The target is a bacterial pyridoxal 4-dehydrogenase, and the binder is a minibinder of 81 residues.

Target sequence: MIKGWGLGVNKVEPCELTLDLTEAQPDGFLLAGRYTLLDHDRALQRLMDAALAQNVEIVVGGPYSSGILAGGAHFEYQKASPAIVNKVEQIKRIAAAHGVDIKAAALQFSLANPAVAAVIPGSSRPDRIAEDVAALSAVIPAAFWQAMREAKLVSERAPLPITGA

Starting binder sequence: DDLELIVKLRPGRKILEVRPEIDSNEEAVRFLRAFLRFKERSRRRSERRGEVSAEEIKRDLGRFFRENGFSVRVSSFEVLR

This is the structural model for those sequences.
Amino acid sequence: MIKGWGLGVNKVEPCELTLDLTEAQPDGFLLAGRYTLLDHDRALQRLMDAALAQNVEIVVGGPYSSGILAGGAHFEYQKASPAIVNKVEQIKRIAAAHGVDIKAAALQFSLANPAVAAVIPGSSRPDRIAEDVAALSAVIPAAFWQAMREAKLVSERAPLPITGA
Amino acid sequence: DDLELIVKLRPGRKILEVRPEIDSNEEAVRFLRAFLRFKERSRRRSERRGEVSAEEIKRDLGRFFRENGFSVRVSSFEVLR
């Protein structure tokens, strides 16, 4: 018998359509690449709030955006639009100015939304668990997140992992 | 582009992955509604006949989608714990 079900998608719309079907009642969504430091505005329009309200868990896949956010010396994808390249460069500059590891910021960003139950780095398996656990523990100064909002690199609607007593 | 249906089965810890060839949001909705019909049918069958094997569910699910006009690839694996 079927115990539970959900969808794995790389677009927001199928998840929203599923939530509109009252009889569907999915347990969760694996959302590849649509709630990341680089791309999160569309998911924040409706999906994230709707999933939280219906107790549908979101697992974010690919928080590093296929390696584009993995650091300045890494191979870049050649098909990235000028707008994406510019956004990545702005993120890199702010991260450098605040001593922030971009991988740590990307991972912590995706987890900060209360609708997100988990993050899976990589496409098909968690093969860098020790490195990713360390990224979760990194202390990221509030000034970094404030600069990111000021530069409009993160949505005003995005919950941020600002911890400060 | 990509849509995958993930189904958890009982008894055991089998997971089915169903990958349809989907070209539009309309097809995605039809696929979801077809799955919901299969799920209800499977529930009623289980109440009448007792539980069926995961391999039978996998076969029946694949057949059901194909009978409803979908080209699907169905795979399965077992989750430990």
């Amino acid at each position: 018998m079927i115990k539970g079900w959900g969808l794995g998608v790389n677009k927001v719309e199928p998840c929203e359509l599923t939530l509109d079907l009252t009889e569907a009642q999915p347990d969760g969504f694996l959302l590849a690449g649509r709630y990341t430091l680089l791309d999160h505005d569309r998911a924040l329009q409706r999906l994230m709030d709707a999933a939280l309200a219906q107790n549908v868990e979101i697992v974010v896949g690919g928080p590093y955006s296929s390696g584009i956010l993995a650091g300045g010396a890494h191979f870049e994808y050649q098909k990235a639009s000028p707008a994406i390249v510019n956004k990545v460069e702005q993120i890199k500059r702010i991260a450098a100015a605040h001593g922030v590891d971009i991988k740590a910021a990307a991972l912590q960003f995706s987890l900060a939304n209360p609708a997100v139950a988990a993050v899976i780095p990589g496409s098909s398996r968690p093969d860098r668990i020790a490195e990713d656990v360390a990224a979760l523990s990194a202390v990221i100064p509030a000034a970094f997140w404030q600069a990111m909002r000021e530069a409009k690199l993160v949505s005003e609607r995005a919950p941020l992992p600002i911890t400060g007593a | 582009d990509d849509l995958e249906l993930i189904v958890k089965l009982r008894p055991g810890r089998k997971i089915l992955e169903v990958r349809p060839e989907i070209d539009s949001n309309e097809e995605a909705v039809r696929f979801l509604r077809a799955f919901l019909r299969f799920k209800e049918r499977s529930r009623r069958r289980s109440e009448r006949r007792g539980e069926v094997s995961a391999e039978e569910i996998k076969r029946d699910l694949g057949r059901f989608f194909r009978e409803n006009g979908f080209s699907v690839r169905v795979s399965s694996f077992e989750v430990l714990r």

The site lies at the target's N-terminal end. It comprises a glycine-rich strand from M1 to V9, a loop carrying N10 and K11, a short helix with E13, P14, L17 and T18, and a further loop with L21, E23 and A24. In the starting design, the binder's first strand pairs with the target strand through backbone hydrogen bonds, while its first helix lies against the neighboring side chains.

Every structure and binding change here is a model's prediction for that variant, not a measurement. Each variant is built on the current lead, initially the starting design, and compared with it. All mutations are in the binder.

## Variant 1

Following L36→F/I57→L, the complex is predicted to be far less stable. In the lead, L36 on the binder's first helix rests against target E23 and A24, and I57 on the second helix touches target M1. The variant has no reliable docked structure, so its new contacts cannot be read. A phenylalanine ring may be too bulky beside the target loop, or leucine's different branching may disturb the packing near M1, but the two effects cannot be separated. Neither mutation is kept.

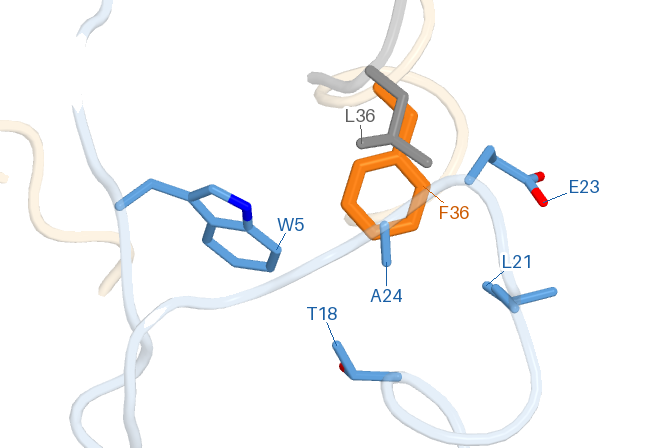
L36→F near target W5, T18, L21, E23 and A24, with the old side chain in gray, the new one in orange and target residues in blue. Each close-up shows one of several predicted models, with close polar atoms joined by dashes; the text goes by what most predictions agree on, which may be fewer bonds.

## Variant 2

For L9→M/R10→Y, predicted binding is about unchanged relative to the current lead. Both positions are on the binder's first strand. Methionine keeps the hydrophobic contact that L9 makes with target I2. R10 pairs its backbone with target M1 and lies against K3, whereas Y10 pairs with target G4 and lies against G4 and W5.

The binder shifts along the site, and its E4 trades a backbone pairing with target G8 for one with N10. Backbone hydrogen bonds need no particular side chain, which may be why the strand can settle elsewhere at little cost. The lead stays as it is.

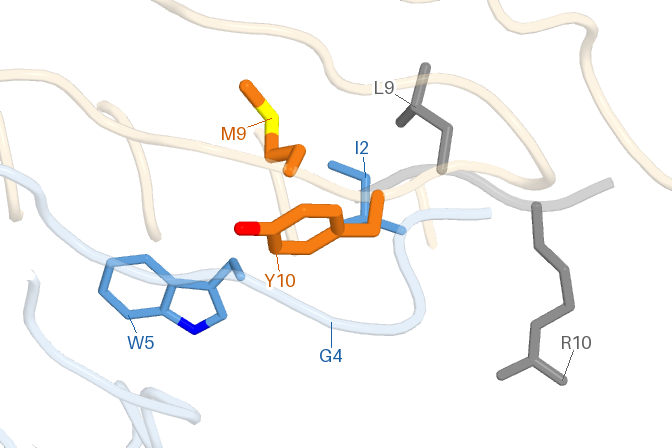
L9→M/R10→Y with target I2, G4 and W5, the old binder laid onto the new pose.

## Variant 3

Grafting D2→P/L36→N onto the current lead greatly loosens its predicted grip, and the model cannot place the binder with confidence. In the lead, D2 in the binder's opening loop makes a backbone hydrogen bond to target N10. Proline restricts the backbone and has no amide hydrogen to donate. Asparagine puts a polar group where L36 offers a hydrocarbon surface to target E23 and A24.

Both a larger and a more polar residue at 36 have now accompanied a large loss. This suggests that leucine fits well there, although each replacement comes with a second mutation. The variant is dropped.

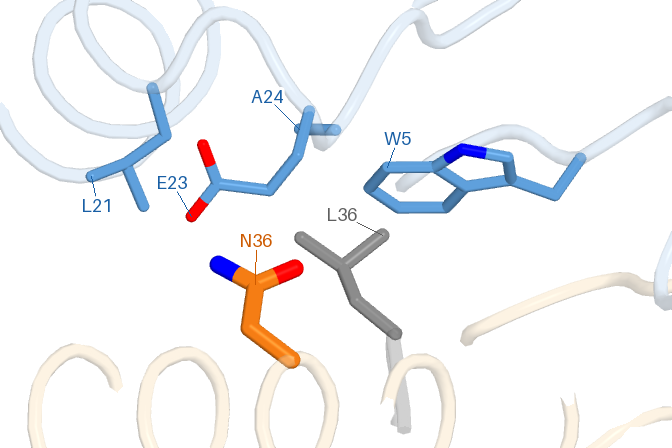
L36→N beside target W5, L21, E23 and A24.

## Variant 4

With L3→E/L9→K, the binder's predicted affinity falls sharply. In the lead, L3 in the opening loop covers target P14, and L9 on the strand meets target I2. Both partners are nonpolar, and both mutations present them with a charge, which is costly to remove from water.

No dependable pose remains to show which matters more. Together with the tolerated methionine in variant 2, the result is consistent with position 9 needing a hydrophobic side chain. Both leucines stay.

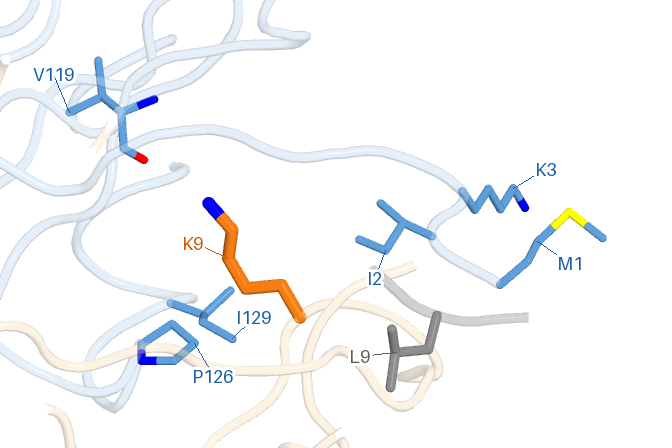
L9→K near target M1, I2 and K3, the variant laid onto the earlier design's pose.

## Variant 5

Under I6→V, predicted binding is far worse. I6 sits in the middle of the binder's first strand, where its backbone pairs with target G6 and its side chain touches target L7. Valine is just one carbon smaller and is normally comfortable in a strand, yet the model finds no convincing complex.

Reduced packing against L7 may contribute, but the contacts do not explain so large a loss from so small a change. I6 is retained.

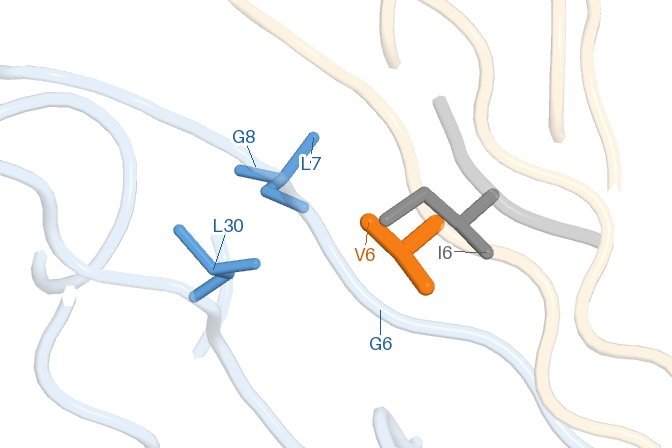
I6→V with target G6, L7, G8 and L30.

## Variant 6

Following L5→F, the modelled complex is more stable. On the binder's first strand, L5 lies against target W5, while the new phenylalanine reaches target L7 and P14. The larger ring plausibly helps by covering the nonpolar patch between the target's strand and helix.

The strands also pair in a different register, meaning that different residues face each other. Binder I6 now bonds to target G8 instead of G6, and binder K8 to target G6. Binder E4 leaves target G8 for N10, and binder L3 touches target K11. This variant becomes the current lead.

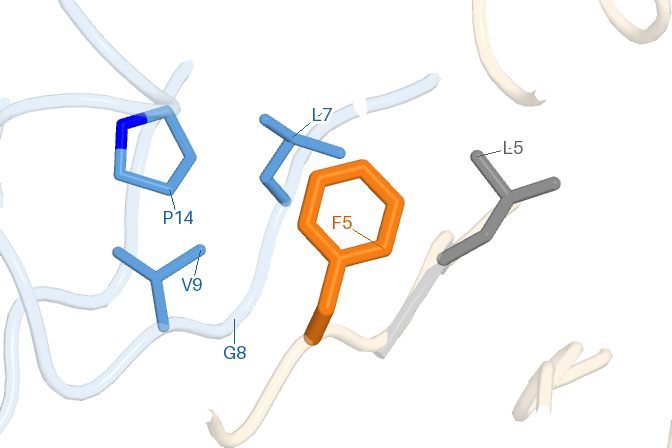
L5→F with target L7, G8, V9 and P14, the old binder laid onto the new pose.

## Variant 7

For F5→L/I6→A, the prediction is weaker binding than the current lead. Leucine at 5 touches target V9 and P14 but lacks the ring's contact with L7. Alanine at 6 keeps the backbone bond to target G8, with little side chain to contribute beyond it.

Thinner hydrophobic coverage is a reasonable explanation, though it cannot be assigned to either position. Alanine also permits a defined pose where valine did not, so size alone does not account for position 6. The lead keeps F5 and I6.

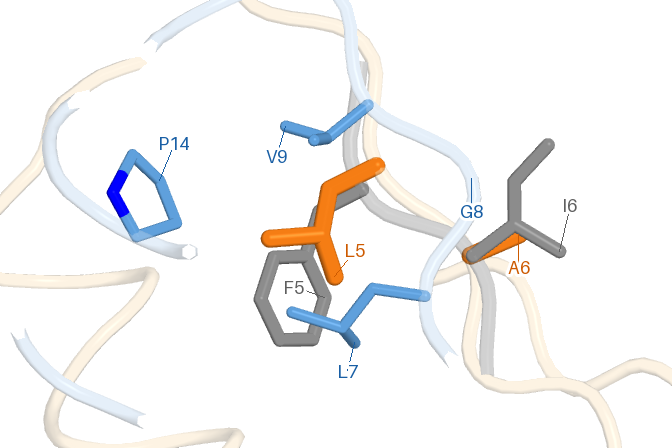
F5→L/I6→A with target L7, G8, V9 and P14.

## Variant 8

Adding E4→Q/K8→F to the current lead leaves its predicted hold on the target far weaker. In the lead, binder E4 lies against target N10 and makes a backbone hydrogen bond to it, while binder K8 pairs with the backbone of target G6.

The mutations remove two charges from the pairing strand and add a bulky ring. Either could unsettle the way the strands align, but the predicted pose is too uncertain to tell. Neither is carried forward.

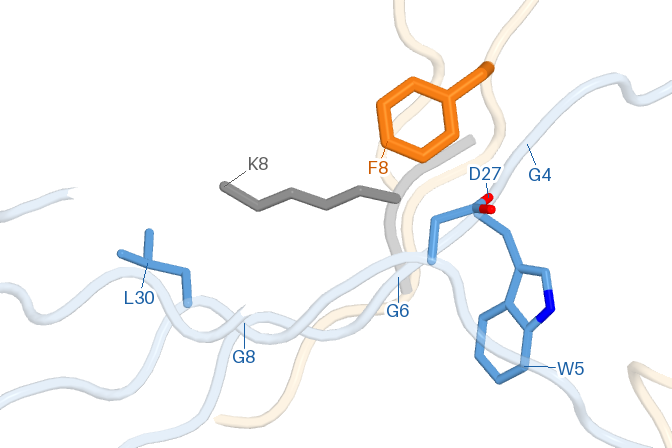
K8→F near target G4, W5, G6 and G8, the variant laid onto the earlier design's pose.

## Variant 9

When the binder carries E4→I/F38→L, its expected affinity drops steeply, again without a trustworthy pose. Isoleucine places a purely nonpolar side chain beside the polar target N10, where the lead has glutamate. On the binder's first helix, leucine replaces the F38 ring that rests on target I2 and may not reach it as well.

The mutations affect opposite ends of the interface, and either could be responsible. The lead is unchanged.

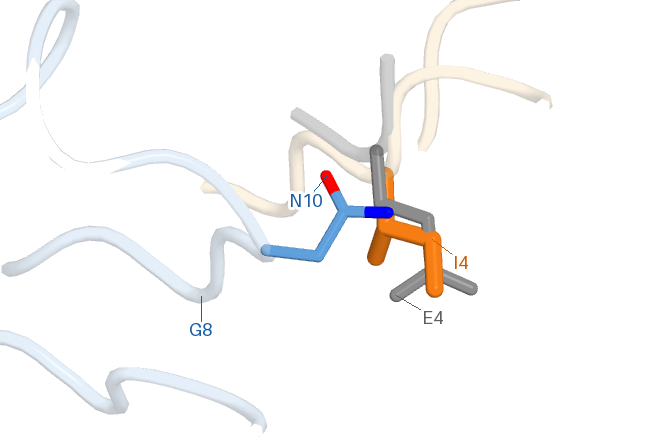
E4→I beside target G8 and N10.

## Variant 10

Under E4→Q/I6→L, binding is predicted to be much worse. This time the complex is well enough defined to inspect. Q4 keeps the contacts with target N10 and adds a backbone-to-backbone bond to it. L6 keeps the pairing with target G8 and also packs against it, and binder L36 picks up target L21.

These added contacts do not explain the loss. Every variant that replaces E4 has fared badly, which hints that its negative charge matters, but none changes it alone. The variant is set aside.

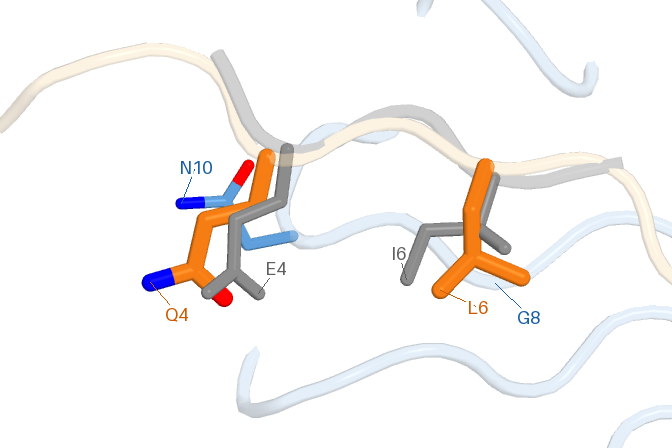
E4→Q/I6→L with target G8 and N10.

## Variant 11

Following L3→F/I6→L, the predicted complex gains stability. In the binder's opening loop, L3 touches target K11, and phenylalanine extends that contact to P14. An aromatic face suits both the proline ring and the hydrocarbon stem of lysine. L6 again adds packing on target G8 to its backbone bond.

Elsewhere, binder F5 gains target V9, binder N25 reaches target E13 and binder S46 meets target M1, while binder L32 loses target T18 and L21. The improvement belongs to the pair of mutations. Since leucine at 6 is acceptable here, E4→Q becomes the likelier cause of the loss in variant 10. This is the new lead, carrying F3, F5 and L6.

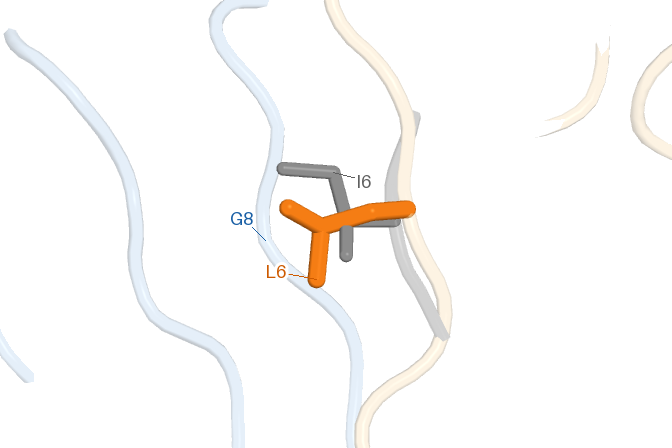
I6→L against target G8.

## Variant 12

For K8→F alone, computed binding is weakened relative to the current lead. Position 8 keeps its backbone pairing with target G6, and the ring adds packing on G6 and L7. Binder L9 gains target W5, while binder N25 loses target E13.

The extra nonpolar contact brings no benefit, and the contacts do not clearly show why. A flexible, charged lysine may suit this part of the strand better than a rigid ring, which would also fit variant 8. K8 stays.

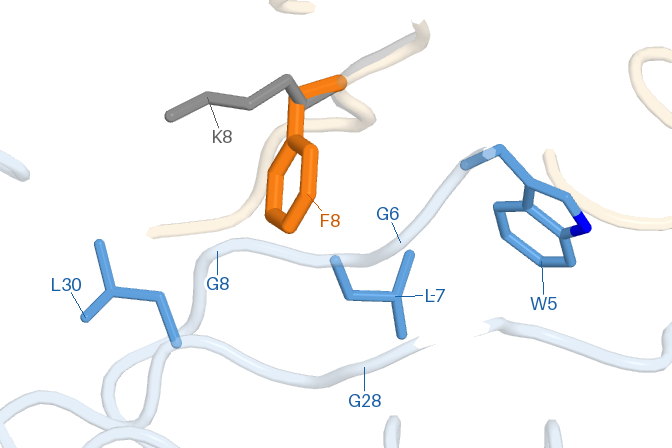
K8→F with target W5, G6, L7, G8, G28 and L30.

## Variant 13

Grafting K8→F/S42→D onto the current lead loosens its modelled grip considerably. F8 still pairs with target G6 and now lies against target L7, G8 and L30. Binder S42, on the first helix, only grazes target M1 and I2, whereas aspartate packs against I2 and accepts a hydrogen bond from its backbone. Binder E51 gains a salt bridge to target K3, and binder N25 again loses target E13.

The loss is larger than with K8→F alone, so aspartate offers no rescue in this setting. Its apparently favorable contacts do not explain the further decline. Both mutations are discarded.

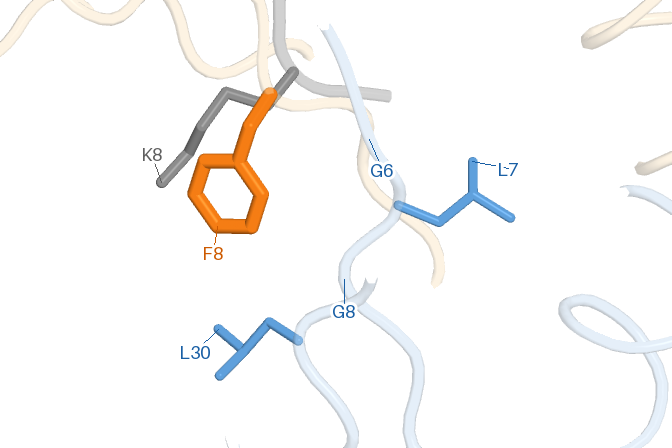
K8→F with target G6, L7, G8 and L30.

## Variant 14

With A28→F, predicted affinity holds about steady. A28, on the binder's first helix, makes no consistent contact with the target. Phenylalanine is long enough to reach target L7, P14 and L17, a well-matched nonpolar patch.

The pose shifts as it does so. Binder E4 pairs with target G8 instead of N10, binder D2 loses its bond to target N10, and binder F3 gives up target K11 while gaining V9. In the lead, binder F5 already covers target L7 and P14, so the two rings may be competing for one surface. The lead remains that of variant 11.

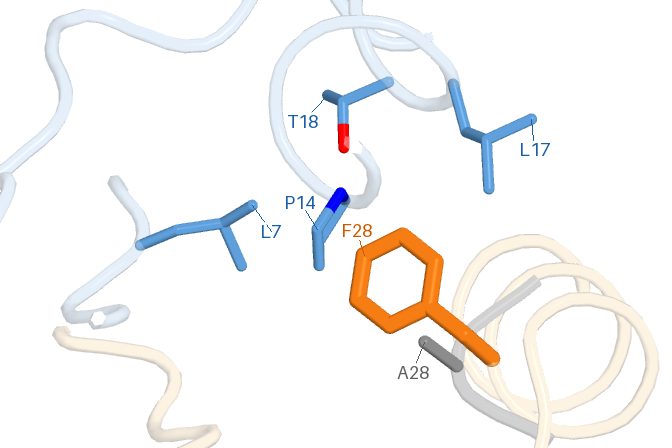
A28→F with target L7, P14, L17 and T18.

## Variant 15

Under F5→L/A28→F, predicted binding is better. F28 again covers target L7, P14 and L17. Position 5 gives up target L7, V9 and P14, and as leucine it lies against W5. The binder returns to its starting register, with E4 paired to target G8 and L6 to target G6. Binder F3 leaves target K11 and P14, and binder D2 loses its bond to target N10.

The only difference from variant 14 is leucine at 5, so the smaller residue is preferred once F28 is present. A likely reading is that the patch has room for one ring, and supplying it from the helix frees position 5 to meet target W5. This becomes the lead, carrying F3, L6 and F28.

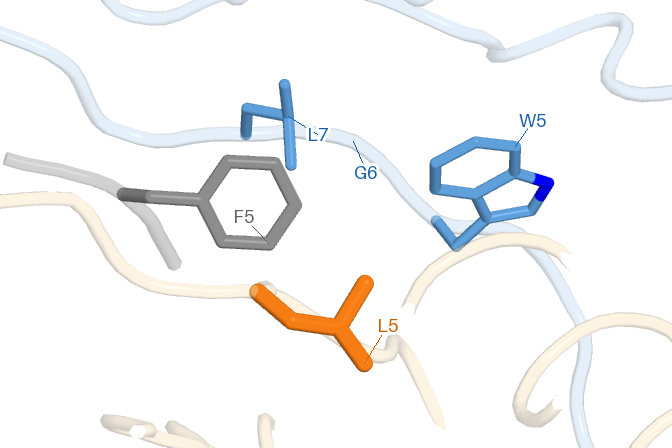
F5→L with target W5, G6 and L7, the old binder laid onto the new pose.

## Variant 16

Following K14→A/S42→D, the complex is predicted to be about equally stable. Position 14, on the binder's second strand, has no lasting target contact as either lysine or alanine. S42 only brushes target I2, while D42 packs on target M1 and I2 and hydrogen-bonds to the I2 backbone. Binder S46 also reaches target M1.

The new bond may do little more than repay the cost of taking a carboxylate out of water. Aspartate at 42 shows no benefit in either variant that carries it, and neither mutation is adopted.

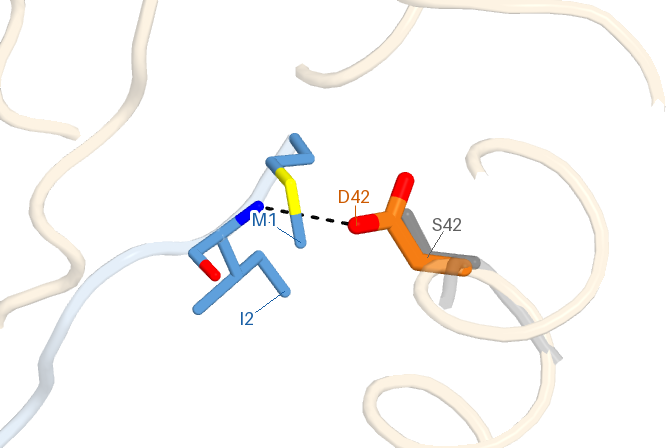
S42→D with target M1 and I2.

## Variant 17

For R10→G/S53→P, predicted binding is essentially the same as the current lead's. At the end of the binder's first strand, glycine loses the arginine's packing against target M1 and K3 but keeps the backbone pairing with M1. Position 53 lies in a binder loop and has no regular target contact before or after.

With tyrosine also tolerated in variant 2, position 10 appears to contribute mainly through its backbone. The lead is retained.

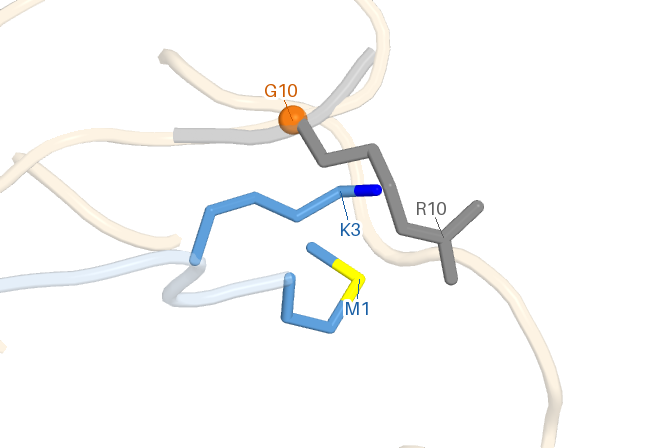
R10→G with target M1 and K3.

## The final design

The best design overall is variant 15, which differs from the start by L3→F/I6→L/A28→F. It is predicted to bind far better than the starting design, and its interface is modelled with confidence.

Final binder sequence: DDFELLVKLRPGRKILEVRPEIDSNEEFVRFLRAFLRFKERSRRRSERRGEVSAEEIKRDLGRFFRENGFSVRVSSFEVLR

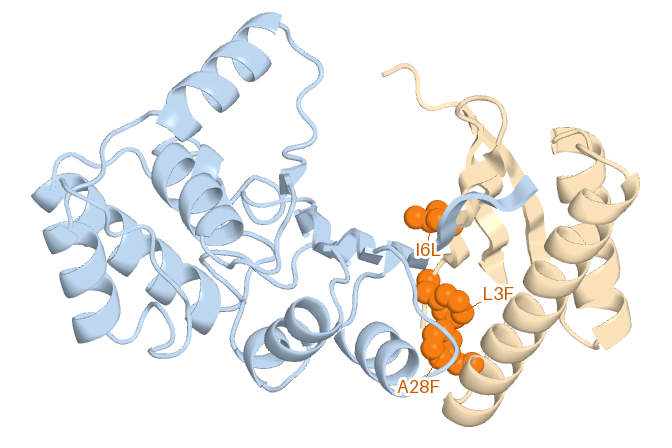
The whole final complex, with the target in pale blue, the binder in pale orange and the side chains that differ from the start as orange spheres.

## What the target wants

The predictions favor a binder strand that pairs with the target's N-terminal strand. Binder positions 4, 6, 8 and 10 make the backbone bonds, running from target G8 to M1. Glutamate is favored at 4, leucine works at 6 and lysine is preferred to phenylalanine at 8, while 10 is permissive. Between them, hydrophobic side chains at 5, 7 and 9 cover target W5 and I2, and F3 rests on target V9.

The nonpolar patch around target L7 and P14 appears to want one aromatic ring. The best predicted arrangement supplies it from helix position 28, which also reaches target L17, with leucine at 5. Along the same helix, binder L32, F35, F38 and K39 pack around target W5 and I2, and binder L36 meets target E23 and A24. Polar contacts line the edge: binder D1 with target K11, binder N25 with target E13, and binder R33 with target E23.

The predictions argue against phenylalanine at 8 and, in the starting design, valine at 6, and they show no gain from rings at both 5 and 28 together. On the less certain evidence of paired mutations, they also disfavor charges at 3 and 9 and the tested replacements of E4, L36 and F38. Added contacts alone are a poor guide at this site, since several variants gain them with no improvement in predicted binding.